Nanobody mutations at the interface with transposon-transfer assisting protein

The target is transposon-transfer assisting protein: MVHFTVEEENLVCVYYKADRRRTMGRMTAALPDMDRDMQALARQTIRKLEAMTDADFEDMRFLFTDE

The starting nanobody, numbered sequentially along its chain, is: EVQLVESGGGVVQPGGSLRLSCAASGFTFSDGPMYWYRQAAGIERELIASINRLNVTLYVDSVKGRFTISRDNSENTMYLQMNSLRAEDTGLYYCAKLDIRPSPRNPSKPIPHFVWGQGTLVTVSS

Modelled complex:
Amino acid sequence: MVHFTVEEENLVCVYYKADRRRTMGRMTAALPDMDRDMQALARQTIRKLEAMTDADFEDMRFLFTDE
Amino acid sequence: EVQLVESGGGVVQPGGSLRLSCAASGFTFSDGPMYWYRQAAGIERELIASINRLNVTLYVDSVKGRFTISRDNSENTMYLQMNSLRAEDTGLYYCAKLDIRPSPRNPSKPIPHFVWGQGTLVTVSS
């Protein structure tokens, strides 16, 4: 089972868009503009997103949106 | 520019309580989540609690039930109420904020950046 830390959950919220793959894509595209520590957090978050299923991501969707 | 200043640290006996404060300025630029971290000697800084813009709170297991994070938006201040303190809670406590700014290359893309306070020392000792 994929488990996000609090920092990772909050980062997914920043980049959330529609589904797992789009969220990953937005985060990946932003990597070059992040500082070193943020890149490390983002890379770990991306690895966890890659390891989970789309269904698992949809089950967590309410953590990433306010509607 | 966002600035964070912690206060409220001190020396307390096991089982005691302390209330930490984190005064923020420049907060009007972003409603990103805020965090409390702690750092014991020789160990990397660890997250202990967060509060997001919707006041959803999260805690690590080691402090759950003993610590309470909150904030007062009218005072731009975040708090950490620490109860039932233990020796292992000793450390330097930092507040942090995830500041979200537009990318210089693509202003519609958010770029997160952590802003850190200088820390306040908590010592739990008999």

All structures and outcomes here are computed predictions, with no experimental check.

The first candidate is P112A, and predicted binding deteriorates versus the starting nanobody, our initial working design. Pro112 in CDR3 sits against the target's Leu11, Tyr15, Met34 and Met38. With alanine, no reliable complex emerges. It probably covers too little of this hydrophobic patch and leaves the loop more flexible.

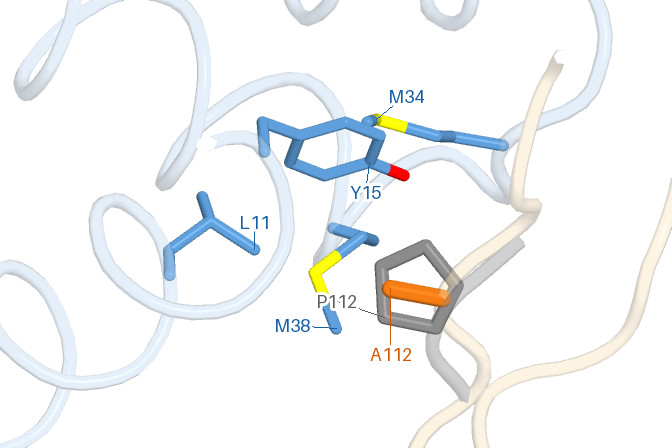
P112A, with the old side chain in gray, the new one in orange, and target residues Leu11, Tyr15, Met34 and Met38 in blue. These views use one predicted model apiece and draw its polar contacts as dashes; only those that persist from model to model count as bonds in the text.

With P110R, modelled binding comes out weaker than for the working design. Pro110, also in CDR3, rests on the target's Val14 and Tyr15 and makes a backbone hydrogen bond to Tyr15. The mutant's placement is uncertain, but a charged side chain plausibly suits this nonpolar spot poorly.

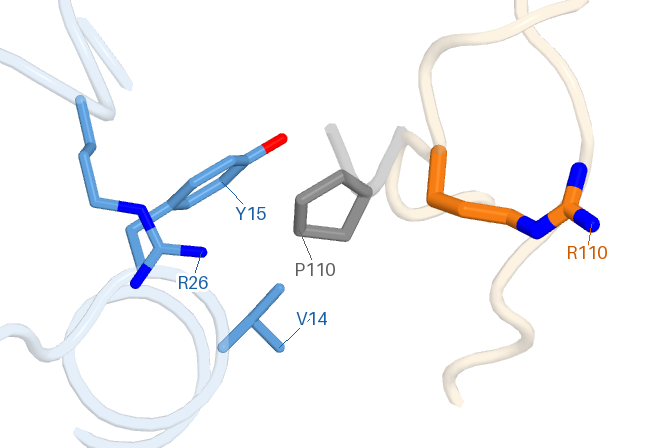
P110R beside target residues Val14, Tyr15 and Arg26.

Next the binder is changed by Y35F, and the prediction is impaired binding. Tyr35 in CDR1 lies against the target's Glu7 and hydrogen-bonds to Asn10. Phenylalanine removes only the hydroxyl, which suggests that this bond matters, although there is no trustworthy mutant structure to confirm it.

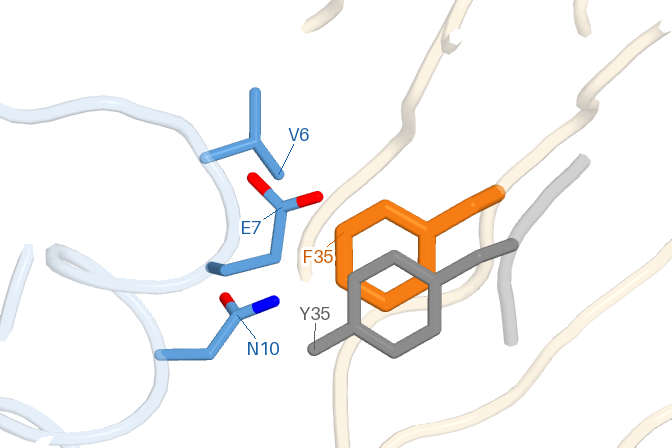
Y35F with target residues Val6, Glu7 and Asn10.

With P33V in place, predicted binding falls. Pro33 in CDR1 presses against the target's Asn10, while the valine version cannot be placed with confidence. Valine is similarly small and nonpolar, so proline's ring shape or backbone restraint may be what counts.

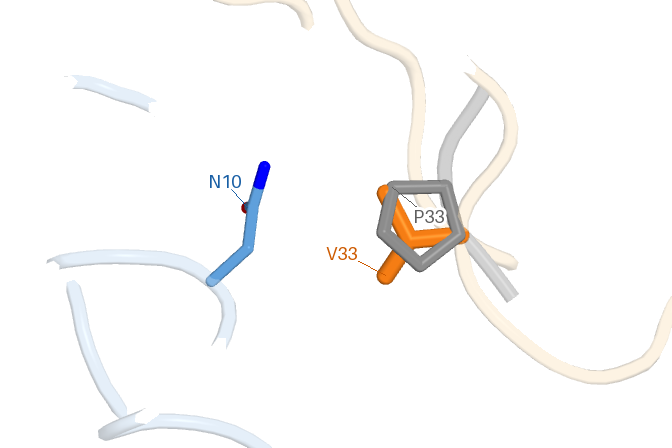
P33V next to the target's Asn10.

Candidate L58R is predicted to be strongly affinity-enhancing. Leu58 in CDR2 contacts the target's Val6. Arginine keeps that contact and adds a salt bridge to the target's Glu9. The likely advantage is that its hydrocarbon stem stands in for leucine while its charged tip reaches the acid. L58R joins the working design.

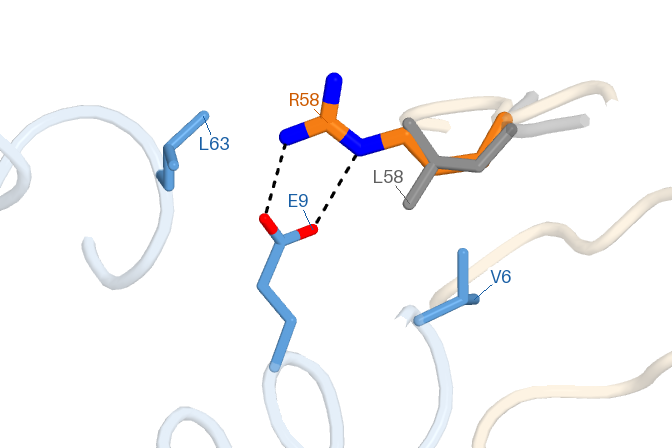
L58R with target residues Val6, Glu9 and Leu63.

If P112N is made in this new working design, binding is expected to be far poorer. Proline's fit against the target's Leu11, Tyr15, Met34 and Met38 gives way to an ill-defined complex. A polar amide seems unable to replace the nonpolar ring, so proline stays.

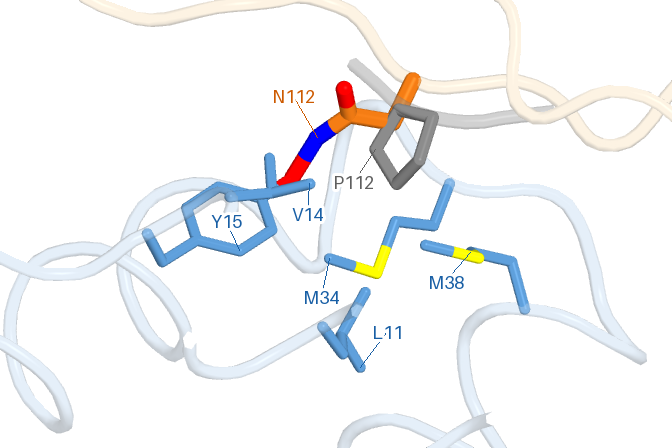
P112N among target residues Leu11, Val14, Tyr15, Met34 and Met38.

Then comes L98F, and computed binding deteriorates sharply. Leu98 in CDR3 touches the target's Met38, and the mutant has no dependable binding mode. Phenylalanine is hydrophobic too, so the trouble may be its larger, rigid ring.

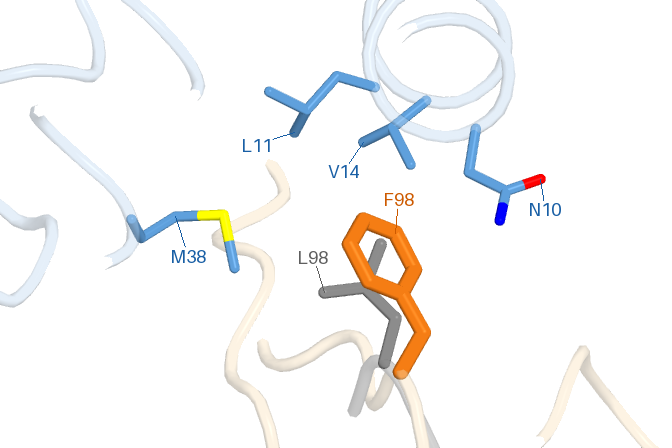
L98F with target residues Asn10, Leu11, Val14 and Met38.

With P33N, predicted binding comes out much weaker. Asparagine could in principle hydrogen-bond to the target's Asn10, where proline rests, but no convincing arrangement appears. With both a polar and a nonpolar replacement faring worse, proline's geometry looks important.

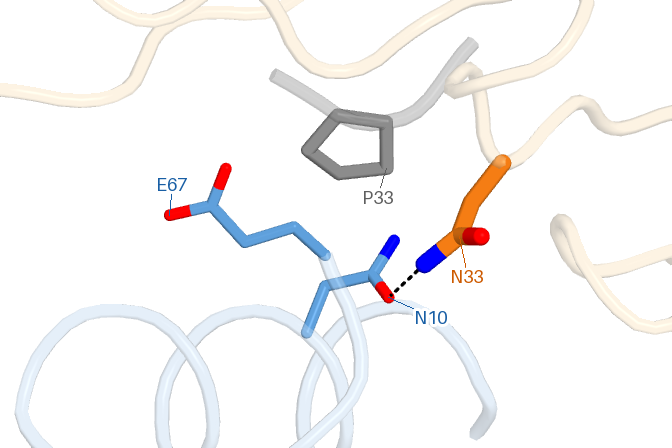
P33N with target residues Asn10 and Glu67.

The next mutation is S50R, and severe impairment of binding is predicted. Ser50 in CDR2 only grazes the target's Val6 and Asn10. The arginine version has no clear placement, perhaps because so long a side chain finds no room there.

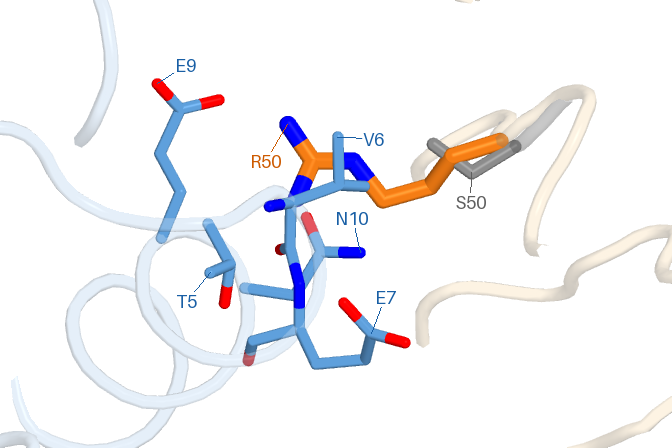
S50R, laid onto the working design's pose, near target residues Val6, Glu7, Glu9 and Asn10.

With I111H in place, modelled binding falls steeply. Histidine at this CDR3 position still leans on the target's Asp33, as isoleucine does, but its neighbors suffer. The binder's Lys109 loses its contact with the target's Ala30 and its salt bridge to Asp33, and Pro110 comes away from the target's Val14. The ring apparently disturbs how this stretch of loop sits.

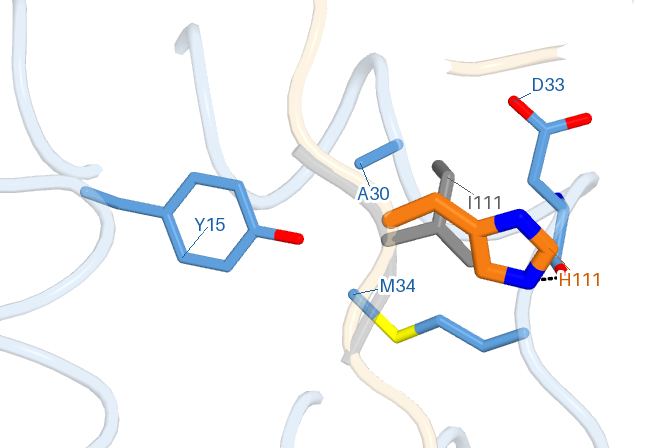
I111H with target residues Tyr15, Ala30, Asp33 and Met34.

Candidate Y35H is computed to be strongly affinity-lowering. In the working design Tyr35 hydrogen-bonds to the target's Asn10, whereas the mutant complex is too uncertain to read. Histidine can form hydrogen bonds but is shorter. Together with Y35F, this suggests the site needs a polar group at tyrosine's reach.

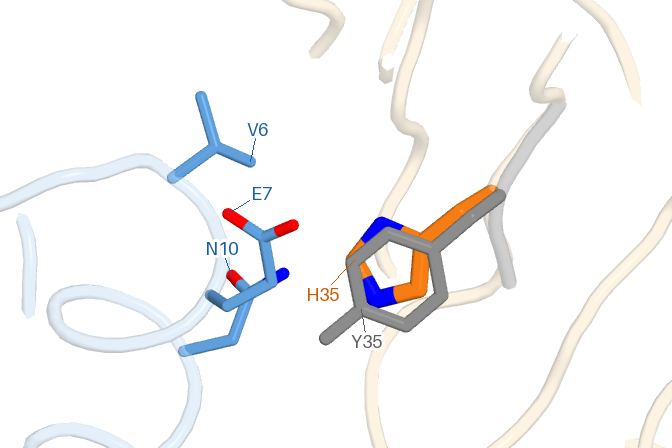
Y35H, overlaid on the working design's pose, with target residues Val6, Glu7 and Asn10.

If S50L is made, binding is expected to be much poorer. Leucine might seem a way to firm up serine's light touch on the target's Val6 and Asn10, yet it yields no credible complex. Since it is uncharged, bulk is a likelier shared problem with arginine than charge.

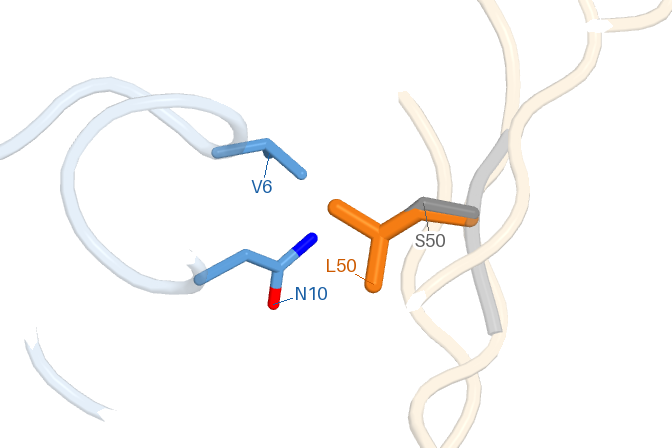
S50L, superimposed on the working design's pose, with target residues Val6 and Asn10.

Next is H113R, and predicted binding improves over the working design. His113 in CDR3 hydrogen-bonds to the target's Asp35, while arginine merely brushes Asp35 and Met38. The contacts do not explain the gain, though longer-range attraction to this acidic region could contribute. H113R is carried forward with L58R.

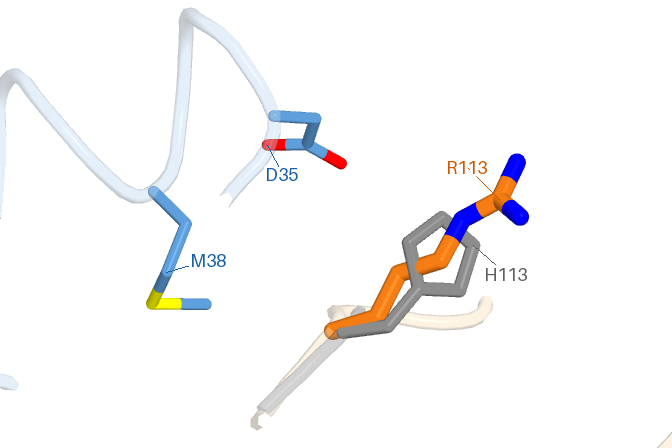
H113R beside target residues Asp35 and Met38.

With L98K, computed binding comes out far weaker. Leu98 now makes only glancing contact with the target's Asn10, Val14 and Met38, yet lysine leaves the nanobody without a reliable position. Partly burying a charge in these mostly nonpolar surroundings is probably costly.

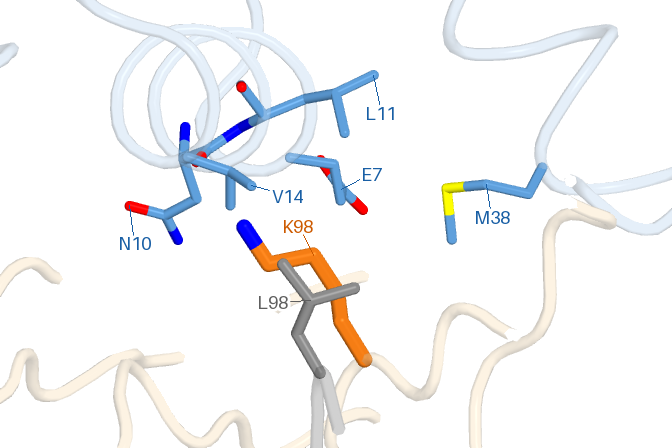
L98K, laid onto the working design's pose, near target residues Asn10, Leu11, Val14 and Met38.

The binder is then changed by P110L, with no net effect on predicted binding. Leucine keeps the contact with the target's Val14 and the backbone hydrogen bond to Tyr15, though it no longer packs against Tyr15. Set beside P110R, this suggests that nonpolar character matters more here than the ring. The working design keeps proline.

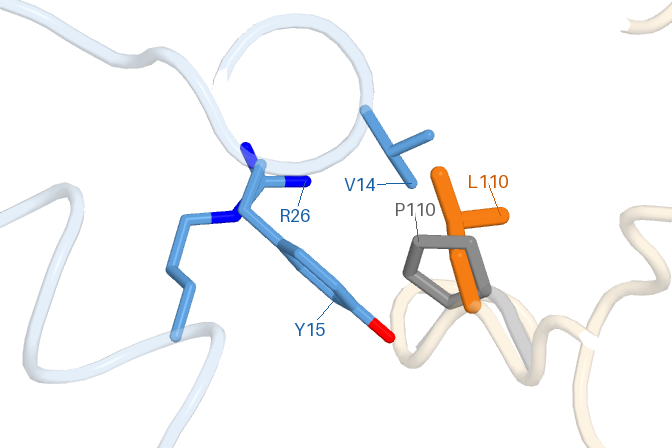
P110L with target residues Val14, Tyr15 and Arg26.

With K109I in place, modelled binding rises. Lys109 in CDR3 touches the target's Ala30 and forms a salt bridge with Asp33. Isoleucine gives up the bridge and nestles against the target's Arg26 and Ala30. Elsewhere, the binder's Tyr35 gains packing against the target's Glu7 and Asn10, Arg53 gains a hydrogen bond to the backbone of target Phe64, and Pro112 loses touch with target Leu11. The benefit may come from local packing, this wider adjustment, or both. K109I enters the working design.

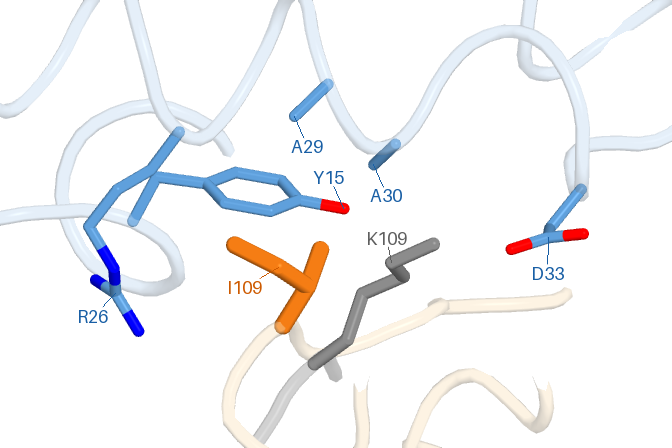
K109I with target residues Arg26, Ala29, Ala30 and Asp33.

Candidate I111V is predicted to be affinity-preserving. Ile111 now contacts the target's Ala30 and Asp33, while valine contacts Asp33 and Met34. The trade looks even, and a branched aliphatic side chain seems to suit the loop better than histidine does. Isoleucine stays.

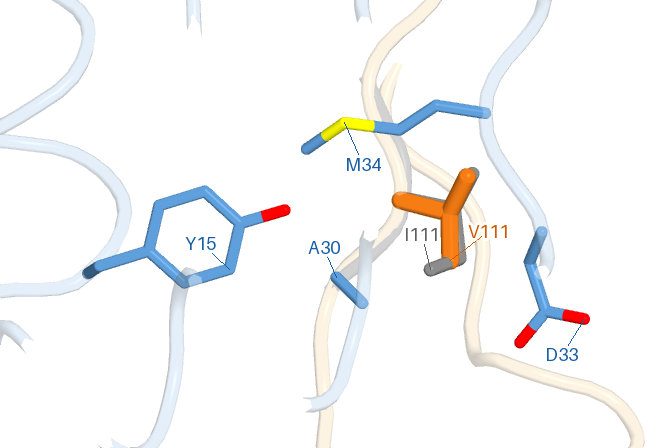
I111V with target residues Tyr15, Ala30, Asp33 and Met34.

If S50I is made, binding is expected to be far poorer. Isoleucine does pack against the target's Val6, which serine only skims. However, the binder's Tyr35 loses its packing with the target's Glu7 and Asn10, and Arg53 loses its bond to the backbone of target Phe64. Extra bulk probably shifts the surfaces out of alignment, which also fits S50R and S50L.

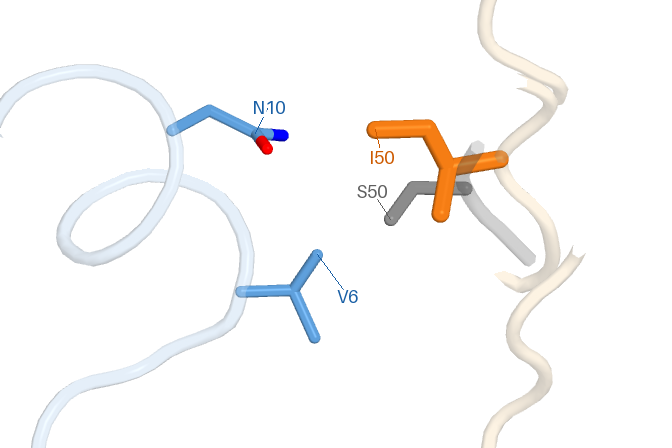
S50I beside target residues Val6 and Asn10.

The best design overall carries L58R, K109I and H113R, and is predicted to bind far better than the start, with a confidently modelled interface: EVQLVESGGGVVQPGGSLRLSCAASGFTFSDGPMYWYRQAAGIERELIASINRLNVTRYVDSVKGRFTISRDNSENTMYLQMNSLRAEDTGLYYCAKLDIRPSPRNPSIPIPRFVWGQGTLVTVSS

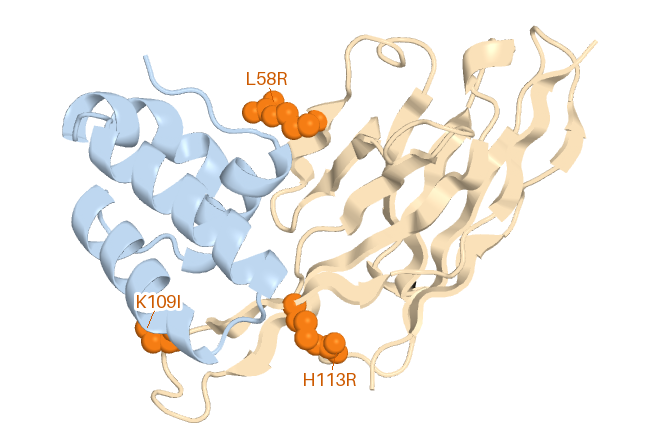
The whole final complex, with the target pale blue, the binder pale orange, and the side chains changed by L58R, K109I and H113R as orange spheres.

Along the target's helix from Val6 to Asn10, the predictions favor a close fit with well-placed polar groups. The binder's Arg58 covers target Val6 and pairs with Glu9, while its Pro33 and Tyr35 meet target Asn10 with a compact ring and a hydroxyl. Binder position 50 does best as a small serine.

On the hydrophobic patch around target Val14, Tyr15 and Met38, they favor moderately sized nonpolar CDR3 residues: proline at 112, leucine at 98, and proline or leucine at 110. Nearby, they favor isoleucine at 109, isoleucine or valine at 111, and arginine at 113. The binder's Tyr37, Arg53 and Arg105 add polar links to target Glu7, Phe64 and Asp33 respectively, though no mutation tests them.

By these predictions, the things to avoid are bulk at binder position 50, an aromatic ring at 98 or histidine at 111, positive charge at 98 or 110, and replacing Pro33, Tyr35 or Pro112.